The target is the head decoration protein from Hyphomicrobiales.

Target sequence: MTAADTPTAAIARLEGALARRGETVTIRRYTAATGTPRPKTDVAGIKAHVRAVRADELVGSITQNDSKVIMSPTGISALLPLRKGDKVLVADAEKNVEFASHIRVQDVLVRIELTVTG

Starting nanobody binder, numbered sequentially along the chain: DVQLVESGGGLVQPGGSLRLSCAASGRTLSDYTVGWFRQAPGKAREFVVAINKNGITIDAVSLEGRFTISRDNAKNTVYLQINSLRPEDTAVYYCASLDRPGDPLKLRPDSYAYWGQGTLVTVSS

All structures, and all judgments of whether a change helps, harms or spares binding, are computed rather than measured.

The first mutant, Gly55Arg + Thr57Tyr + Lys106Asn, alters CDR2 and CDR3 of the binder. Gly55 grazes target Arg104 and Gln106, Thr57 forms a backbone hydrogen bond with target Arg104, and Lys106 forms a salt bridge with target Asp56. Bearing these substitutions, the binder is predicted to bind far less strongly. No reliable pose emerges, but removing a charge pair and placing arginine near another arginine are both plausible costs.

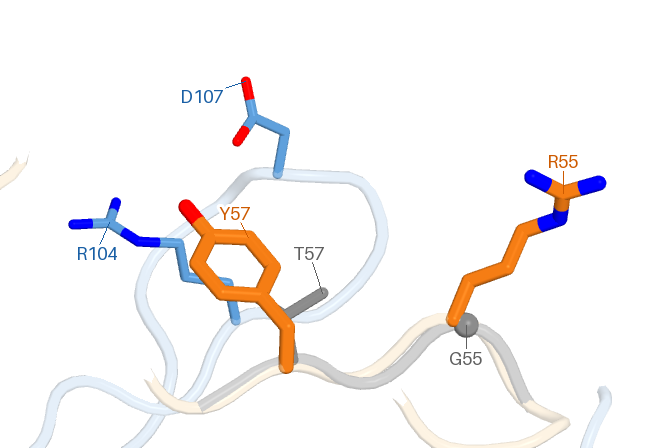
Thr57Tyr and Gly55Arg overlaid on the earlier pose near target Arg104 and Asp107, with old side chains gray, new ones orange and target residues blue. Dashes in these pictures mark polar contacts in a single prediction; the text follows the consensus of the predictions, so the two can differ.

Ile56Met + Thr57Gln + Arg108Tyr again replaces Thr57, along with Ile56, which brushes target residues 103–105, and CDR3 Arg108, which brushes target Asp56, Leu58 and Val59. The combination likely disfavors complex formation severely. Its binding mode is unresolved, so no single mutation can be blamed.

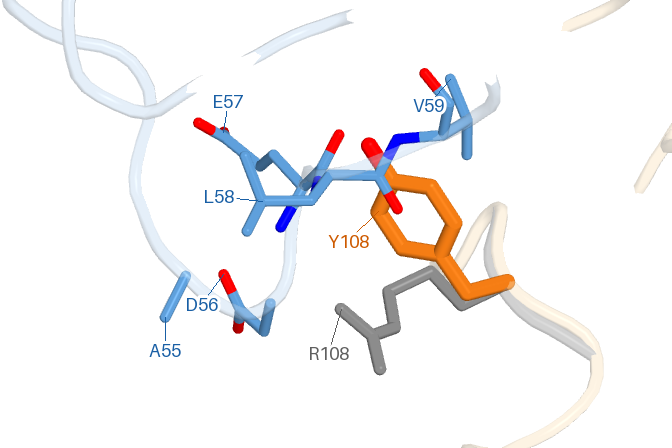
Arg108Tyr overlaid on the earlier pose beside target Asp56, Leu58 and Val59.

Asn54Asp + Gly55Ser + Ile58Leu lies wholly in CDR2. Asn54 and Gly55 make only marginal contacts, whereas Ile58 rests against target Ser101 and Ile103. Relative to the best design so far, this mutant seems to disfavor the complex strongly. The pose is uncertain, though leucine may suit strand pairing less well than β-branched isoleucine.

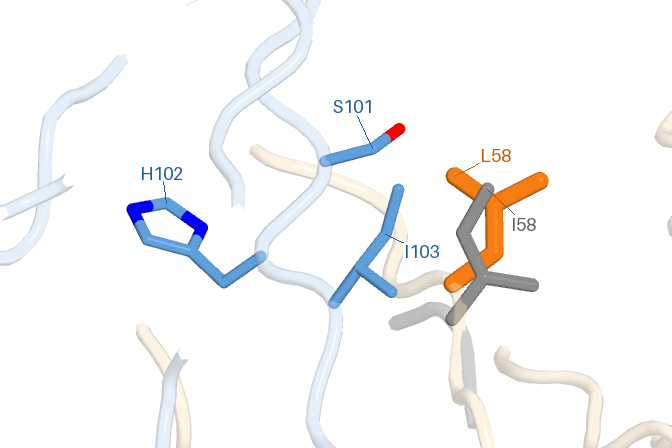
Ile58Leu beside target Ser101, His102 and Ile103.

Asn54Phe + Asp59Tyr + Arg108Leu changes two peripheral residues and CDR2 Asp59, which hydrogen-bonds to target His102, including backbone to backbone, and forms a salt bridge with target Arg104. The predicted verdict is a large loss. No dependable complex is obtained, but tyrosine cannot supply the charge that complements the arginine.

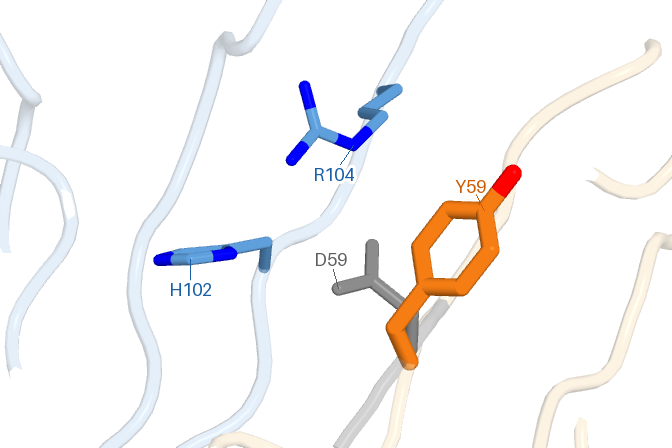
Asp59Tyr overlaid on the earlier pose near target His102 and Arg104.

Thr57His + Asp59Gln + Arg108Gly replaces both binder residues that pair with the backbone of target His102 and Arg104, and removes the lightly engaged Arg108 side chain. With these substitutions, the binder is expected to bind much more weakly. The contacts cannot be resolved, although neutral glutamine would again forfeit the salt bridge.

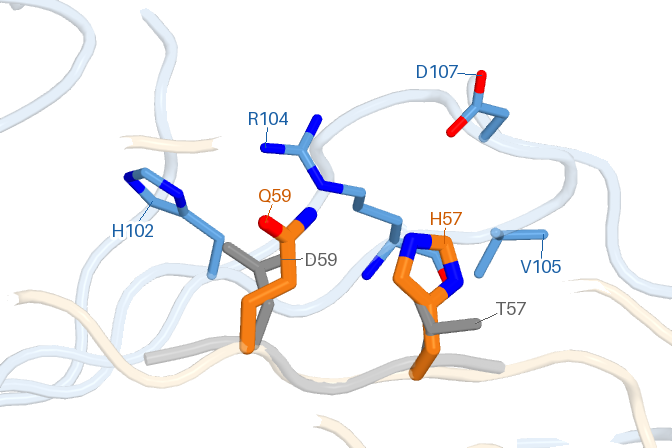
Asp59Gln and Thr57His overlaid on the earlier pose near target His102 and Arg104.

Gly55Asn + Ile56Val + Arg108Ser changes three residues that only skim the target, the first two near its Arg104 and the third near its Leu58. The set likely favors complex formation and becomes the best design so far. Val56 packs against target Val105, Ser108 hydrogen-bonds to the backbone of target Leu58, and Asn55 remains peripheral. The pose shifts, costing binder Asp59 one hydrogen bond to target His102 and binder Val61 its packing against target Leu82 and Arg83. The smaller side chains at 56 and 108 may permit a closer fit.

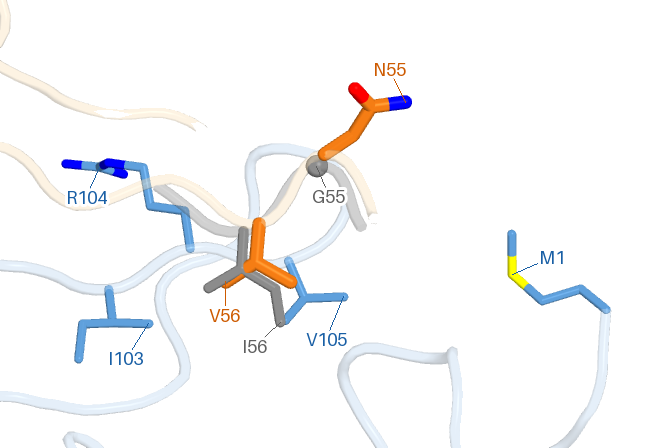
Ile56Val and Gly55Asn near target Ile103, Arg104 and Val105.

In Asn54Leu + Leu107Ile, the asparagine has no persistent contact, and the CDR3 leucine only grazes target Val59, Lys68, Phe99 and Ser101. Relative to the best design so far, the pair seems to favor the complex greatly, and both mutations are carried forward. Leu54 meets target Ala3, Ile107 settles against target Val59 and Phe99, and binder Ser111 gains a hydrogen bond to the backbone of target Asp56. Isoleucine's branching probably fits this hydrophobic patch better.

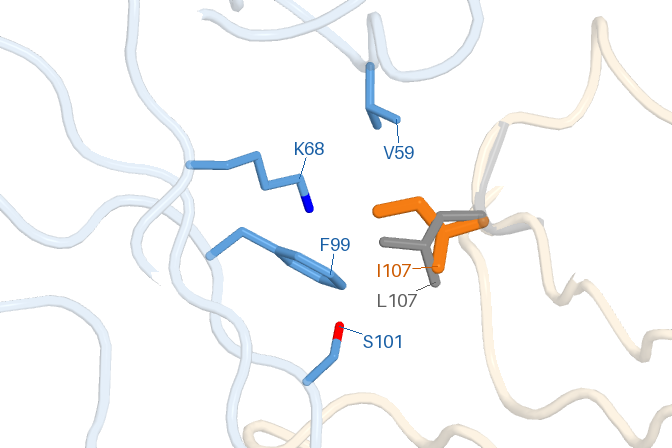
Leu107Ile beside target Val59, Lys68, Phe99 and Ser101.

Leu54Asn + Val56Ile restores two starting residues at positions that contact target Ala3 and Val105, respectively. The computed verdict is neutral, and the reversions are not kept. Asn54 loses its contact, while Ile56 still reaches target Val105. Unless the two effects cancel, the preceding gain owes more to Ile107 than to Leu54.

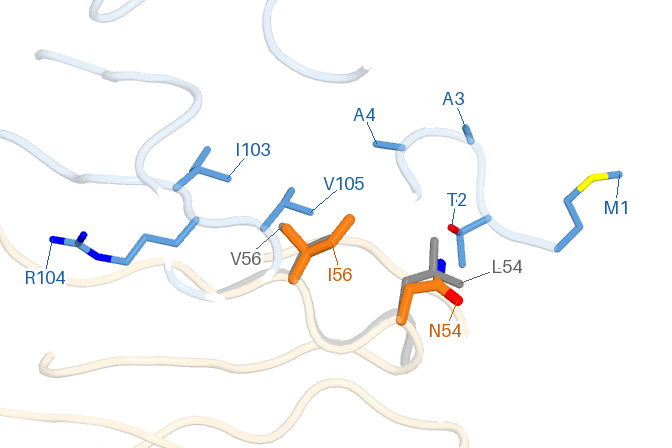
Val56Ile and Leu54Asn near target Ala3 and Val105.

Asp99Leu + Asp110Gly removes two CDR3 aspartates, neither in steady contact with the target. Bearing these substitutions, the binder is predicted to bind more strongly, making this the best design so far. The new residues also lack steady contacts, so the interface does not explain the gain. Reduced repulsion from target Asp56 and Glu57, or an altered loop conformation, might contribute.

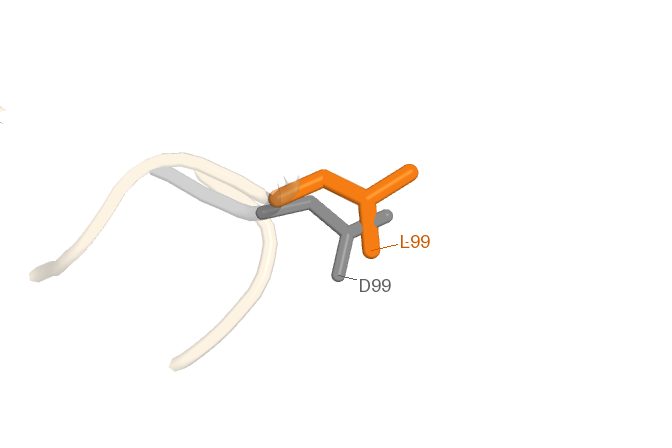
Asp99Leu, with no target residue close enough to be drawn.

Leu54Ile + Thr57Trp + Ile58Val returns to CDR2, where Leu54 now touches target Ala3 and Ala4, Thr57 pairs with target Arg104, and Ile58 lies against target Ser101 and Ile103. These mutations likely disfavor complex formation sharply. No trustworthy pose results; tryptophan may crowd the paired strands, and valine offers less packing surface.

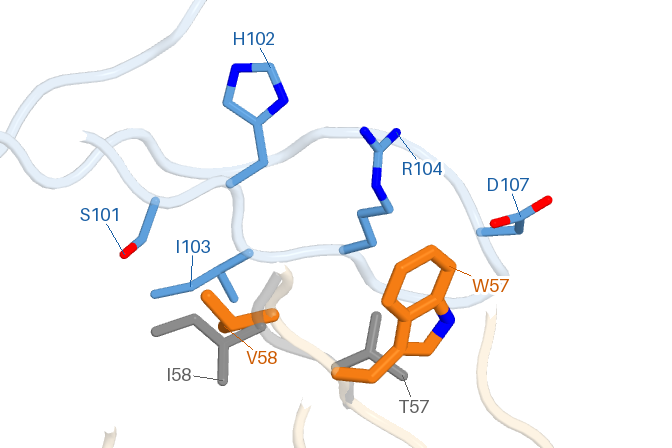
Ile58Val and Thr57Trp overlaid on the earlier pose near target Ser101, Ile103 and Arg104.

Leu54Gly + Asp59Thr + Ser108Arg affects the contact with target Ala3 and Ala4, the salt bridge to target Arg104, and a serine that touches target Glu57 and bonds to the backbone of target Leu58. Against the best design so far, the predicted complex is far less favorable. Its geometry is uncertain, but threonine lacks the charge, and arginine may be too long for the serine's place.

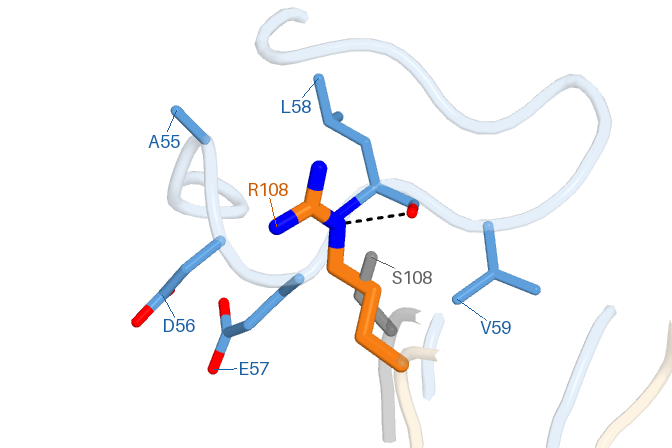
Ser108Arg beside target Asp56, Glu57 and Leu58.

Thr57Gln + Asp59Glu + Ile107Phe changes both backbone-pairing residues in CDR2 and the isoleucine lying against target Val59 and Phe99. The prediction is a large loss, with no well-defined pose. Retaining the charge at 59 is not enough in this combination, perhaps because all three side chains grow.

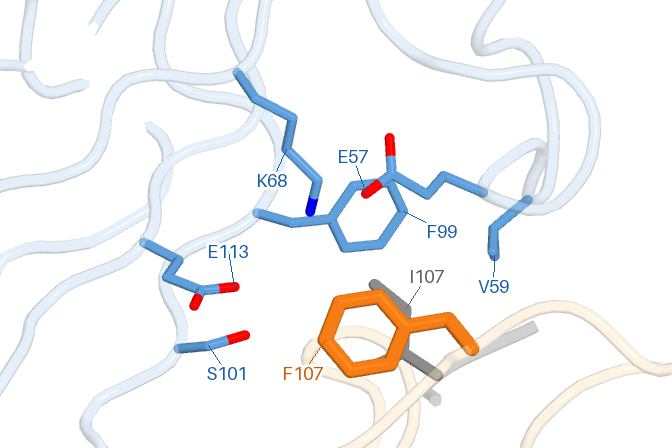
Ile107Phe beside target Val59, Lys68 and Phe99.

Leu54Ala + Ile107Val shortens the side chains that contact target Ala3 and Ala4, and target Val59 and Phe99. So substituted, the binder is expected to bind less strongly. Ala54 only grazes target Ala3, and Val107 scarcely reaches its two partners. Since losing the contact at 54 was tolerated earlier, thinner packing at 107 is the likelier cause.

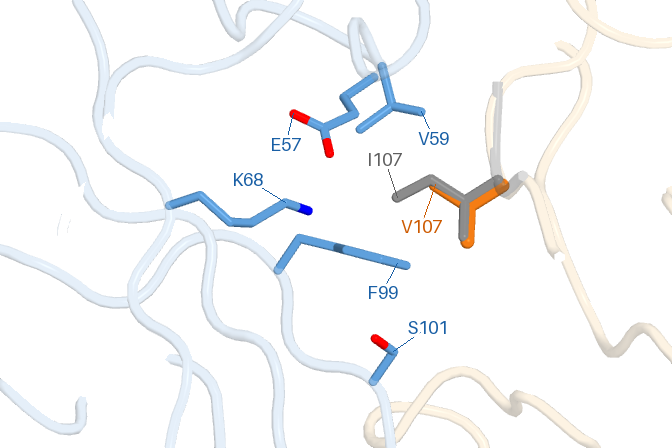
Ile107Val beside target Val59 and Phe99.

Lys53Arg + Asn55Gly changes a CDR2 lysine with no steady contact and an asparagine that skims target Arg104. The pair likely leaves complex formation essentially unaffected and is not retained. Arg53 brushes target Met1 and Gly55 brushes target Arg104, suggesting that both positions contribute little.

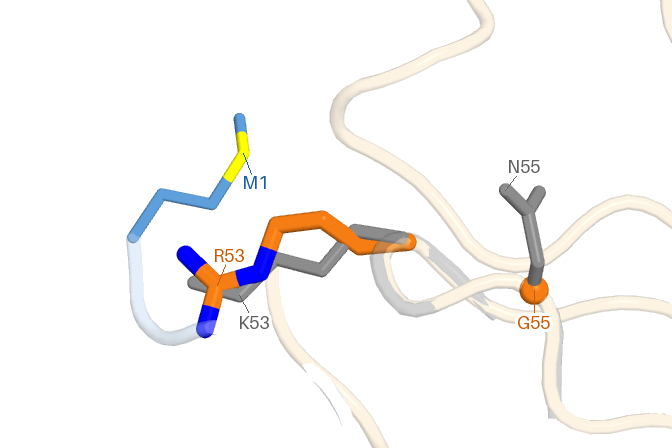
Asn55Gly and Lys53Arg, with target Met1.

Thr57Ser + Ile107Thr trims the residue paired with target Arg104 and puts a hydroxyl in the side chain facing target Val59 and Phe99. Relative to the best design so far, this seems to disfavor the complex strongly. Ser57 keeps its backbone bond, but Thr107 makes no steady contact and the pose shifts. Binder Ala60 and Val61 lose their packing against target Phe99 and Ser101, respectively, and binder Ser108 loses its hydrogen bond. A polar residue probably fails to anchor CDR3 on the hydrophobic patch, although Ser57 may share the blame.

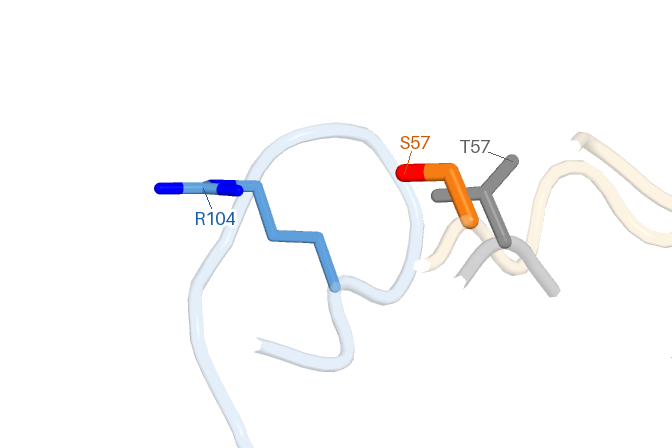
Thr57Ser beside target Arg104.

The best design overall carries Asn54Leu + Gly55Asn + Ile56Val + Asp99Leu + Leu107Ile + Arg108Ser + Asp110Gly. It is predicted to bind far better than the starting nanobody, through a confidently modelled interface.

Final sequence: DVQLVESGGGLVQPGGSLRLSCAASGRTLSDYTVGWFRQAPGKAREFVVAINKLNVTIDAVSLEGRFTISRDNAKNTVYLQINSLRPEDTAVYYCASLLRPGDPLKISPGSYAYWGQGTLVTVSS

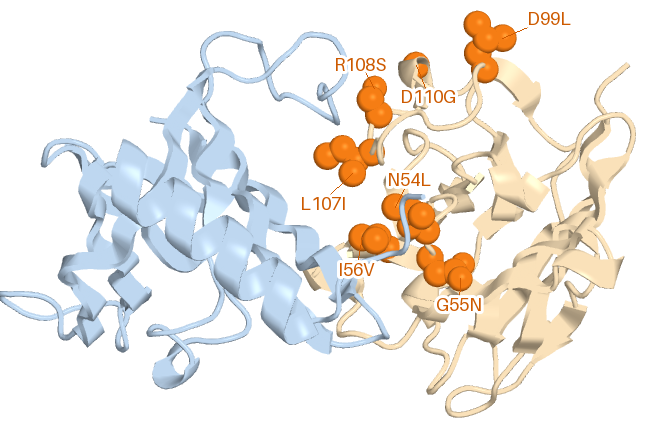
The final complex, with the target pale blue, the binder pale orange and side chains that differ from the start as orange spheres.

The predictions favor a binder that pairs backbone to backbone with target Ala100, His102 and Arg104, through binder Val61, Asp59 and Thr57. Along this strand, the favored side chains are threonine at 57, isoleucine at 58 against target Ser101 and Ile103, and aspartate at 59 opposite target Arg104. Valine or isoleucine at 56 covers target Val105, while framework Ala60 and Val61 add packing around target Phe99 and Pro81. In CDR3, the predictions favor isoleucine at 107 against target Val59 and Phe99, small hydrogen-bonding serines at 108 and 111 for the backbone of target Leu58 and Asp56, and lysine at 106 for the charge of target Asp56. Binder positions 53–55 appear more tolerant, and replacing the aspartates at 99 and 110 together is favorable. Shorter or polar side chains at 107 are best avoided, as are changes at 57–59, where every mutant fares far worse in the predictions, although none carries such a mutation alone.